# Reshaping a helical minibinder against very short patch repair endonuclease

The surface covered by the binder ran from the N-terminal arm and helix of very short patch repair endonuclease, an enzyme from Pseudomonadota, across an aromatic loop to a stretch rich in lysine and arginine. The binder laid three helices, 76 residues in all, over this region. Nothing was tested at the bench: all structures and changes in binding came from computation.

Target sequence: MADRISQEARSRLMSRIRSKDTAPERAVRSLLHSLGFRFRLHRKDLPGTPDIVLPGRAAVVFVHGCFWHGHACKVDKMPKSRTDYWGPKIEANRARDVRKAAKLRRLGWKVVTVYECELKQPERLARRLQTRIGS

Starting binder: SEEEKENLRKLFEMANLMLEKVYEIARENPGITKDELYQRVLEALFEKLKTFGNDDLQERLFTFLRELIDVYKEMR

Structure prediction before any mutation:
């Protein structure tokens, strides 16, 4: 039956499960590069281990999946069953995100959070990134 | 480490189960939406997903499932 994804697509998907480098993270990095920003990835020495660090701007960017980080756009996409299991996990993630951002801000960092759904409007996202990081 | 190798083995096993469930459910439900397909795969594999006590591993699997469904539906 010819209703399966190609072996090449299967191989790409399977190889990505080894990596923490996600498609949304790559898209945000590409956008930042096109805007002329210089950045580094995965600084272990920063609390919260932000996905992208812009040292020259004292800014960090977190790239969040909407489901795991409880973004409002994802309320309807949360598993509709077994909510006694999934709900507490997502709430704990949301609380952790708040604490990470607060700690980084106390250390003098600008903290920008990008949810994957925002990549559907990349021009709007680009303007927000320039405003939050550039100024 | 031996824990990392075991975690990767578990991830690959679950990823393969997700592939097969996507094919099975989509074949049985022509016209199913991405969101409904996602929900049905998660429900079908709930007990196995629960055995992953590590939140990082569960998050990687959810990212994988979303990417898989996107690729699958783009072929259509």
């Amino acid at each position: 039956m010819a209703d399966r994804i190609s072996q090449e697509a299967r191989s790409r998907l399977m190889s990505r499960i080894r990596s923490k480098d996600t498609a949304p993270e790559r898209a945000v990095r590409s956008l930042l590069h096109s805007l002329g920003f210089r950045f580094r990835l995965h600084r272990k020495d920063l609390p919260g281990t932000p996905d992208i660090v812009l040292p020259g701007r004292a800014a960090v960017v977190f790239v969040h999946g909407c489901f795991w980080h409880g973004h409002a756009c994802k309320v309807d996409k949360m598993p509709k069953s077994r909510t006694d299991y999934w709900g507490p996990k997502i709430e704990a993630n949301r609380a952790r995100d708040v604490r990470k951002a607060a700690k980084l801000r106390r250390l003098g960092w600008k903290v920008v959070t990008v949810y994957e759904c925002e990549l559907k409007q990349p021009e709007r996202l680009a303007r927000r990134l320039q405003t939050r990081i550039g100024s | 480490s031996e824990e990392e190798k075991e975690n990767l083995r578990k991830l690959f096993e679950m990823a393969n189960l997700m592939l097969e469930k996507v094919y099975e459910i989509a074949r049985e439900n022509p016209g199913i939406t991405k969101d409904e397909l996602y929900q049905r795969v998660l429900e079908a594999l709930f007990e196995k997903l629960k055995t992953f006590g590590n939140d990082d591993l569960q998050e990687r699997l959810f990212t994988f499932l979303r990417e898989l469904i996107d690729v699958y539906k783009e072929m259509r």

Every mutation was made in the binder, and each mutant was compared with the parent sequence, the best design up to that point.

## p.Met75Glu

Predicted binding was essentially unchanged by p.Met75Glu, so the parent sequence stayed. At the end of helix 3, methionine had rested against target Asp3, Arg4 and Ile5. Glutamate kept Ile5 and hydrogen-bonded to the side chain and backbone of target Ser6, apparently an even trade of packing for polar bonds.

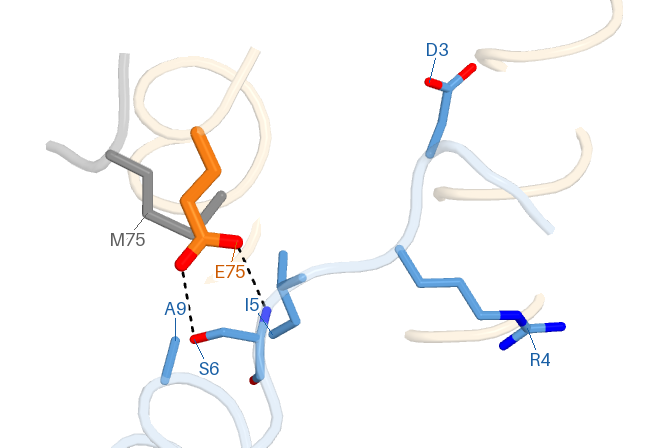
Binder p.Met75Glu beside target Asp3, Arg4, Ile5 and Ser6, with the old side chain gray, the new one orange and target residues blue. Only one of the repeated predictions is pictured each time, with dashes for its possible hydrogen bonds; the discussion ignores those that don't recur across predictions.

## p.Phe12Glu and p.Phe46Gln

Together, p.Phe12Glu and p.Phe46Gln were predicted to be tolerated, without gain, and were not kept. In helix 1, Glu12 gave up the ring's contact with target Ile17 but formed a salt bridge with target Arg18. In helix 2, Gln46 retained only Trp86 from the target trio of Arg82, Tyr85 and Trp86.

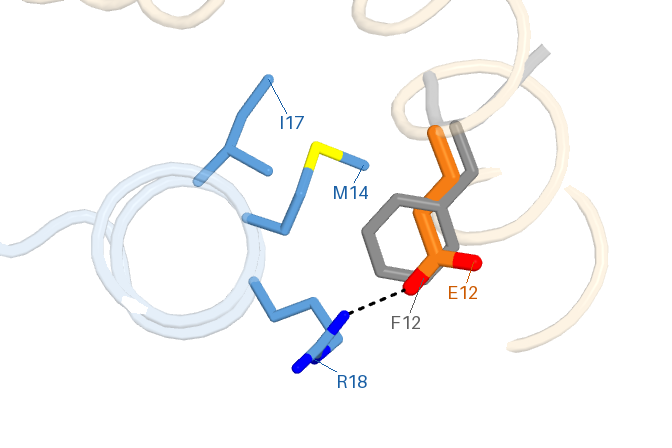
Binder p.Phe12Glu with target Met14, Ile17 and Arg18.

## p.Tyr38Met, p.Lys50Glu and p.Phe64Leu

The combination of p.Tyr38Met, p.Lys50Glu and p.Phe64Leu performed about as well as the parent sequence in silico and was set aside. In helix 2, position 38 only grazed the target either way, while Glu50 added a salt bridge to target Arg82. In helix 3, Leu64 exchanged target Leu13 and Met14 for Arg16, keeping Ile17. Gains and losses may have cancelled.

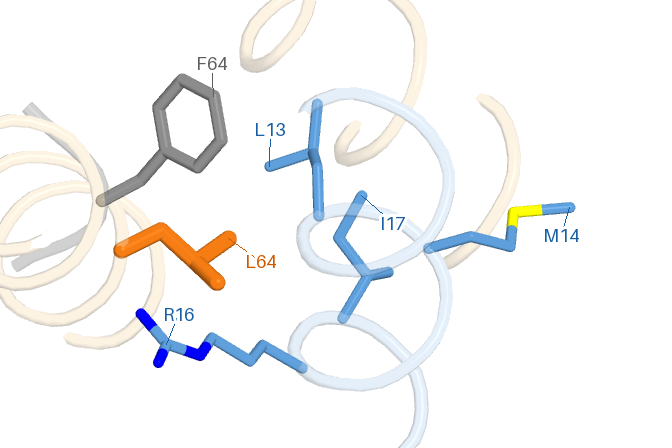
Binder p.Phe64Leu with target Leu13, Met14, Arg16 and Ile17.

## p.Phe12Leu

The mutation p.Phe12Leu made no appreciable difference to predicted binding and was not retained. Leucine reached target Arg18 but no longer Met14 or Ile17, suggesting that the ring's wider reach contributed little.

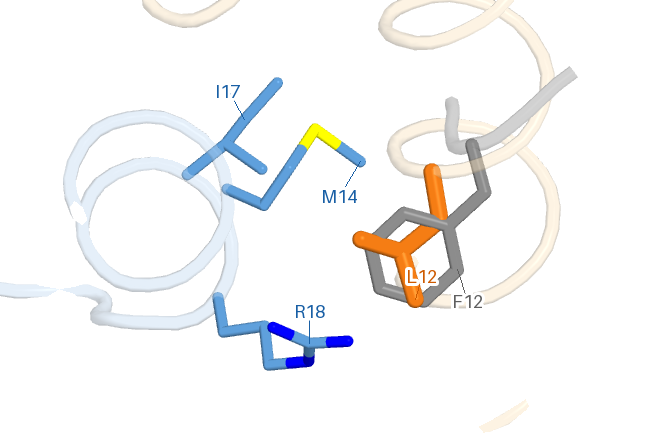
Binder p.Phe12Leu with target Met14, Ile17 and Arg18.

## p.Phe62Tyr and p.Met75Glu

A mutant carrying p.Phe62Tyr and p.Met75Glu was predicted to bind better and became the parent sequence. Glu75 again bonded to target Ser6. Tyr62, in helix 3, lay against target Phe67, Trp68 and Trp86, just as phenylalanine had. Since p.Met75Glu alone had been neutral, tyrosine probably made the difference in this background, although its own contacts did not show why.

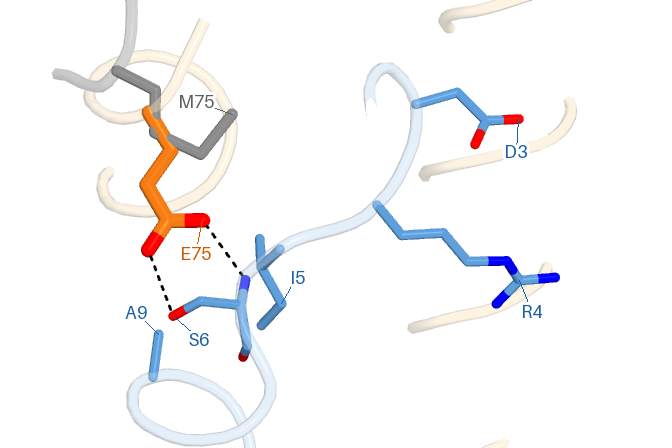
Binder p.Met75Glu with target Asp3, Arg4, Ile5 and Ser6.

## p.Gln39Lys and p.Tyr62Phe

Predicted binding was reduced by p.Gln39Lys with p.Tyr62Phe, and both were discarded. The amide of Gln39, in helix 2, had hydrogen-bonded to the backbone of target Met78 and Lys80. Lysine lost those bonds and brought positive charge to an already basic loop. Phe62 kept the same aromatic partners, but the reversion may also have cost something.

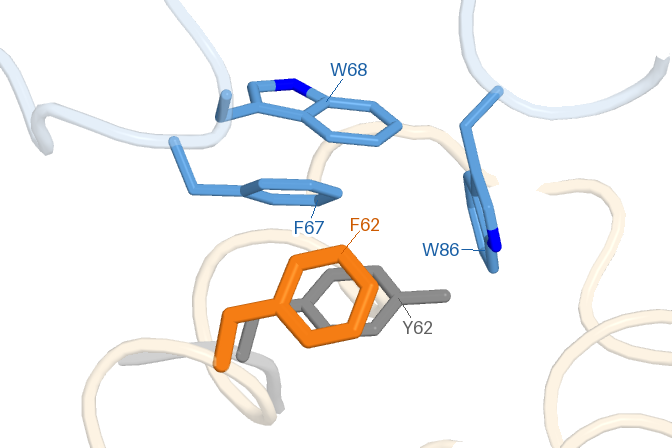
Binder p.Tyr62Phe with target Phe67, Trp68 and Trp86.

## p.Phe12Glu, p.Lys50Met and p.Lys73Phe

With p.Phe12Glu, p.Lys50Met and p.Lys73Phe, the binder outperformed the parent sequence in silico, and all three were carried forward. Glu12 paired with target Arg18. Met50 held lysine's contact with target Tyr85 and added Trp86, while position 73 in helix 3 had no lasting contact before or after. Lower positive charge and extra nonpolar packing plausibly suited this surface, but no single mutation could be credited.

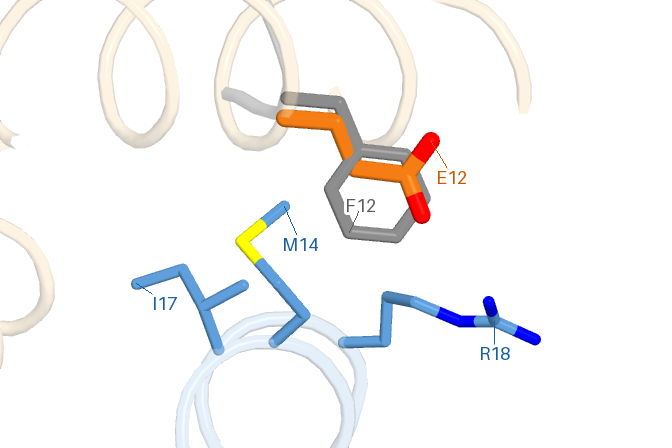
Binder p.Phe12Glu with target Met14, Ile17 and Arg18.

## p.Leu11Val, p.Glu12Gln and p.Tyr62Val

The set p.Leu11Val, p.Glu12Gln and p.Tyr62Val was predicted to be severely damaging and was dropped. Val11, in helix 1, still touched target Ile17, but neutral Gln12 lost the salt bridge to target Arg18. Val62 reached only target Phe67, leaving Trp68 and Trp86. A short, branched side chain was probably a poor substitute for a ring among these aromatics.

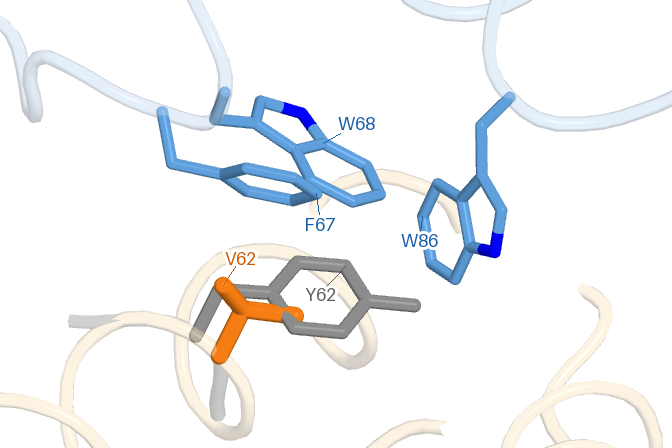
Binder p.Tyr62Val with target Phe67, Trp68 and Trp86.

## p.Glu20Gln, p.Phe46Asp and p.Val71Phe

Predicted binding fell sharply with p.Glu20Gln, p.Phe46Asp and p.Val71Phe, so the parent sequence stood. Gln20, in helix 1, lost the salt bridge to target Arg4. Short, charged Asp46 left target Tyr85 and Trp86 and only brushed Arg82. In helix 3, Phe71 spread from target Ile5 to Ala9 and Leu13, but this either failed to compensate or itself crowded the interface.

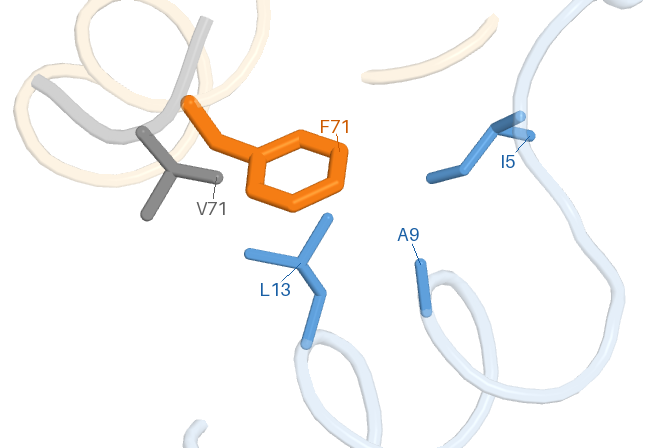
Binder p.Val71Phe with target Ile5, Ala9 and Leu13.

## p.Arg27Tyr and p.Leu68Glu

The pair p.Arg27Tyr and p.Leu68Glu underperformed badly in silico and was rejected. Both added contacts: Tyr27 in helix 1 met target Arg4, and Glu68 in helix 3 formed a salt bridge with target Arg16. However, Glu68 still lay against target Leu13, and putting a carboxylate in that nonpolar setting may have cost more than the bridge returned.

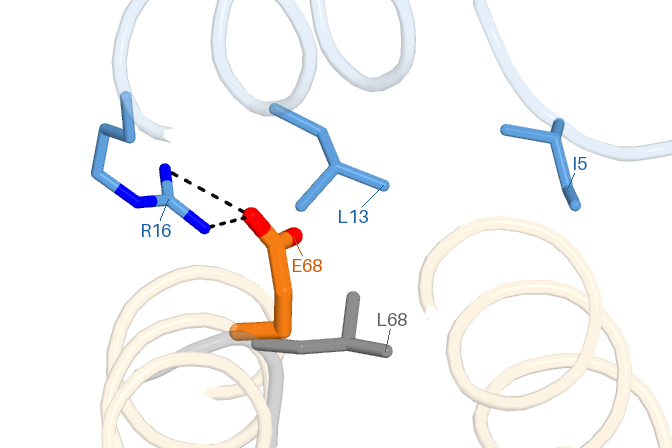
Binder p.Leu68Glu with target Ile5, Leu13 and Arg16.

## p.Phe46Gln

On its own, p.Phe46Gln was predicted to be advantageous, and it entered the parent sequence. Glutamine gave up target Tyr85, still lay against Arg82 and Trp86, and hydrogen-bonded to target Ser81 and Trp86. Its amide apparently satisfied polar groups that phenylalanine could only cover. Those bonds had not appeared in the earlier mutant containing Gln46, so the benefit seemed to depend on context.

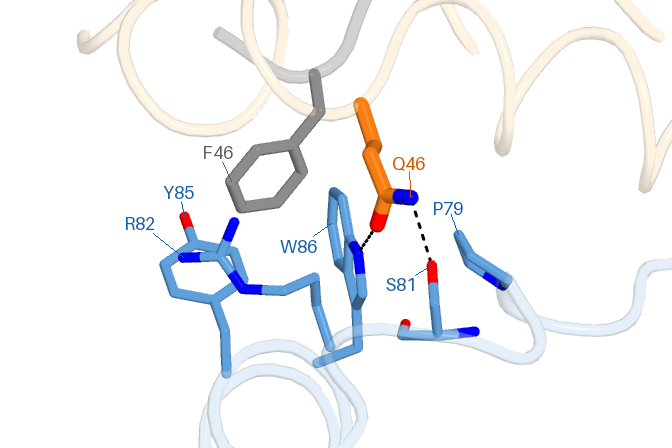
Binder p.Phe46Gln with target Ser81, Arg82, Tyr85 and Trp86.

## p.Gln46Met and p.Glu67Asp

The mutant with p.Gln46Met and p.Glu67Asp was predicted to bind worse and was not adopted. Met46 packed widely, against target Pro79, Ser81, Arg82 and Trp86, but lacked glutamine's hydrogen bonds. In helix 3, the shorter Asp67 preserved the salt bridge to target Arg16 while losing the packing against it. Either loss could have mattered.

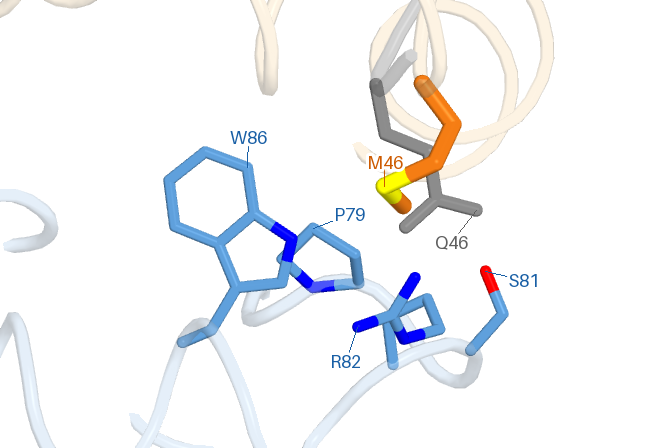
Binder p.Gln46Met with target Pro79, Ser81, Arg82 and Trp86.

## p.Glu20Tyr, p.Tyr38Asn and p.Thr63Leu

Combined, p.Glu20Tyr, p.Tyr38Asn and p.Thr63Leu were expected to hurt binding, and none was kept. Tyr20 abandoned target Arg4, and Asn38 lost the contacts that tyrosine had by now made with target Phe67 and Asp76. In helix 3, Thr63 had touched target Thr22 and Pro24 and hydrogen-bonded to Glu116, whereas leucine kept only Thr22. All three sites shed contacts, so the cause could not be narrowed down.

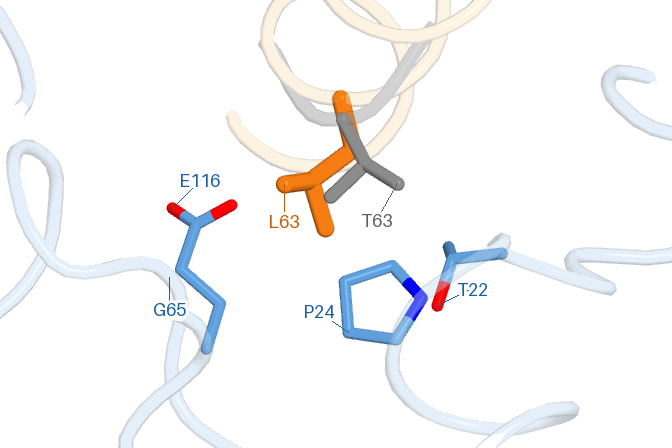
Binder p.Thr63Leu with target Thr22, Pro24 and Glu116.

## p.Leu8Ala, p.Gln46Arg and p.Arg76Asn

A large drop in predicted binding followed p.Leu8Ala, p.Gln46Arg and p.Arg76Asn, which were discarded. Ala8, in helix 1, no longer reached target Arg18. Arg46 lay against target Tyr85 and Trp86, but lost the amide's hydrogen bonds and brought like charge toward target Arg82, a probable liability. At the binder's C-terminus, Asn76 gained contacts with target Asp3 and the Arg4 backbone, without rescuing the mutant.

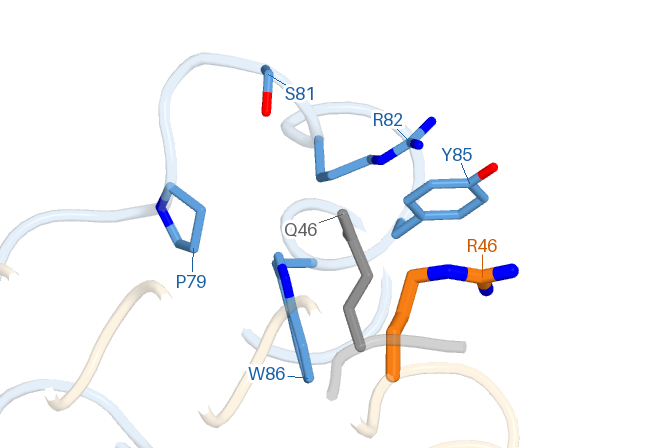
Binder p.Gln46Arg with target Ser81, Arg82, Tyr85 and Trp86.

## p.Thr63Val

The mutation p.Thr63Val was predicted to be tolerated but offered no advantage, so threonine stayed. Valine, similar in shape but lacking the hydroxyl, kept target Pro24 and lost Thr22 and Glu116. The hydrogen bond to target Glu116 therefore appeared dispensable.

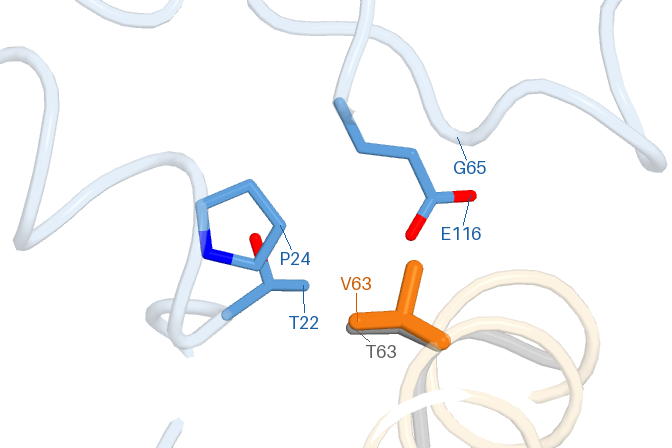
Binder p.Thr63Val with target Thr22, Pro24 and Glu116.

## p.Arg66Phe

Predicted binding was greatly reduced by p.Arg66Phe alone, and it was rejected. In helix 3, arginine had formed a salt bridge with target Asp76. The ring instead leaned on target Phe67, Lys74 and Lys77, while binder Tyr38 and Leu42 lost their hold on target Phe67. The mutation probably both removed a useful charge pair and disturbed neighbouring packing.

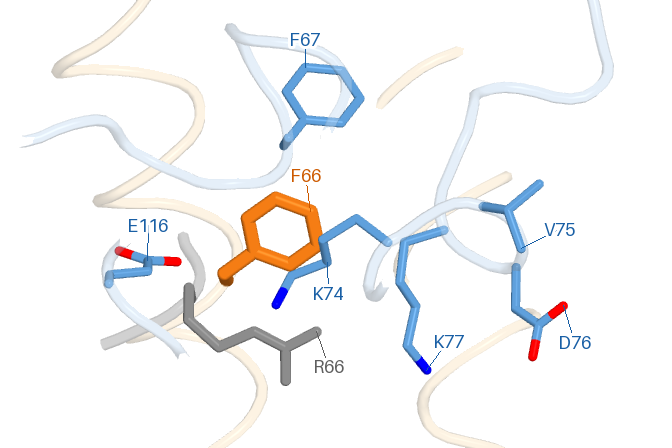
Binder p.Arg66Phe with target Phe67, Lys74, Asp76 and Lys77.

## p.Met50Arg and p.Thr63Asn

Introducing p.Met50Arg and p.Thr63Asn gave a mutant predicted to bind far worse, and the parent sequence was retained. Arg50 kept target Tyr85 but lost Arg82 and Trp86, perhaps through repulsion from Arg82. Asn63 touched only target Thr22. Like leucine, it lost target Pro24, which the tolerated valine had preserved.

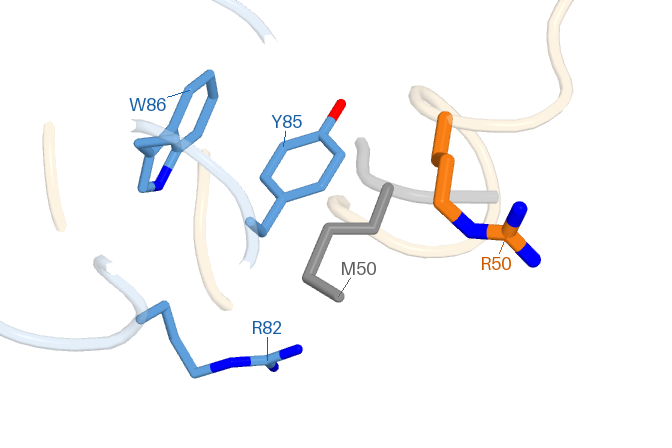
Binder p.Met50Arg with target Arg82, Tyr85 and Trp86.

## p.Glu43Leu and p.Arg76Asn

The mutations p.Glu43Leu and p.Arg76Asn were predicted to be highly damaging together and were not carried forward. In helix 2, Glu43 had hydrogen-bonded to the backbone of target Lys80 and Ser81 and to the Ser81 side chain. Leucine could make none of these bonds, a plausible cause. Yet Asn76, again contacting target Asp3 and Arg4, had appeared only in much poorer mutants and could not be cleared.

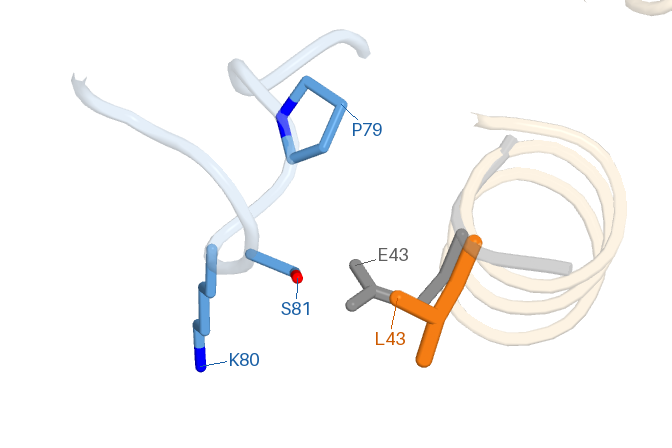
Binder p.Glu43Leu with target Pro79, Lys80 and Ser81.

## p.Tyr62Trp

The single mutant p.Tyr62Trp underperformed in silico, leaving tyrosine in place. Tryptophan met the same target residues, Phe67 and Trp68, but binder Gln39, Glu43 and Leu49 each lost a contact. The larger ring may have nudged helix 2 out of position.

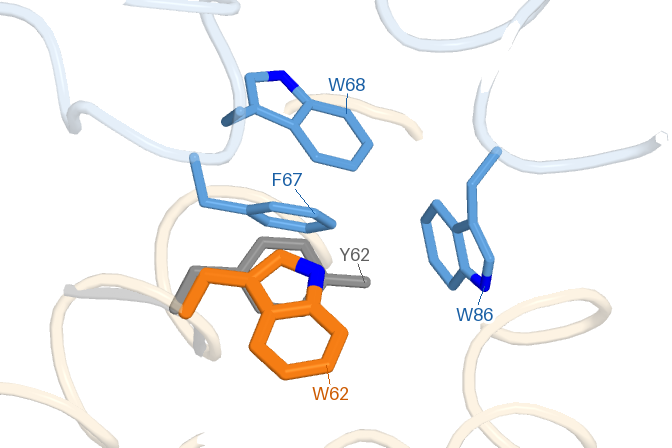
Binder p.Tyr62Trp with target Phe67, Trp68 and Trp86.

## The final design

The best design carried p.Phe12Glu, p.Phe46Gln, p.Lys50Met, p.Phe62Tyr, p.Lys73Phe and p.Met75Glu. It was predicted to bind far better than the starting binder, with a confidently modelled interface.

Final binder: SEEEKENLRKLEEMANLMLEKVYEIARENPGITKDELYQRVLEALQEKLMTFGNDDLQERLYTFLRELIDVYFEER

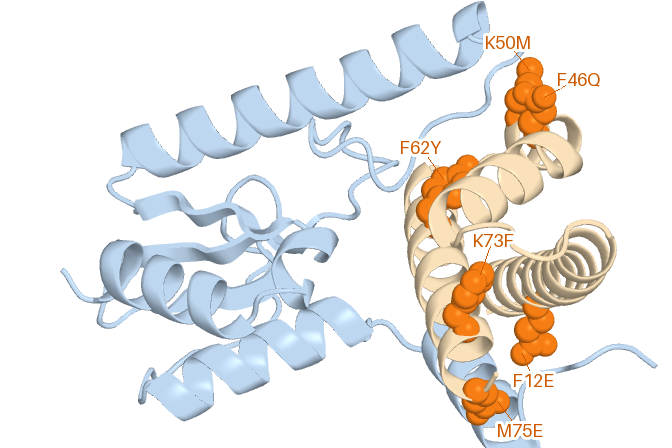
The whole final complex, with the target pale blue, the binder pale orange and side chains that differ from the start as orange spheres.

## What this target wants from a binder

Single mutations gave the clearest guidance. The predictions favored arginine at binder position 66, paired with target Asp76, and glutamine at 46, bonding to target Ser81 and Trp86. At 62, against target Phe67 and Trp68, they favored tyrosine over the bulkier tryptophan. Threonine and valine served equally at 63, beside target Pro24, and positions 12 and 75 accepted polar or nonpolar side chains.

Combined mutations gave more tentative support to binder Gln39 and Glu43 along the backbone of target residues 78 to 81, and to binder Glu20 opposite target Arg4. They also pointed to nonpolar side chains at binder position 50, against target Tyr85 and Trp86, and at 68, against target Leu13.

The predictions argued against adding positive charge at binder positions 39, 46 or 50, shrinking 62, placing a carboxylate at 68, or trading the salt bridge at 66 for aromatic bulk. They favored side chains matched to the local chemistry over those that merely touched more of the target.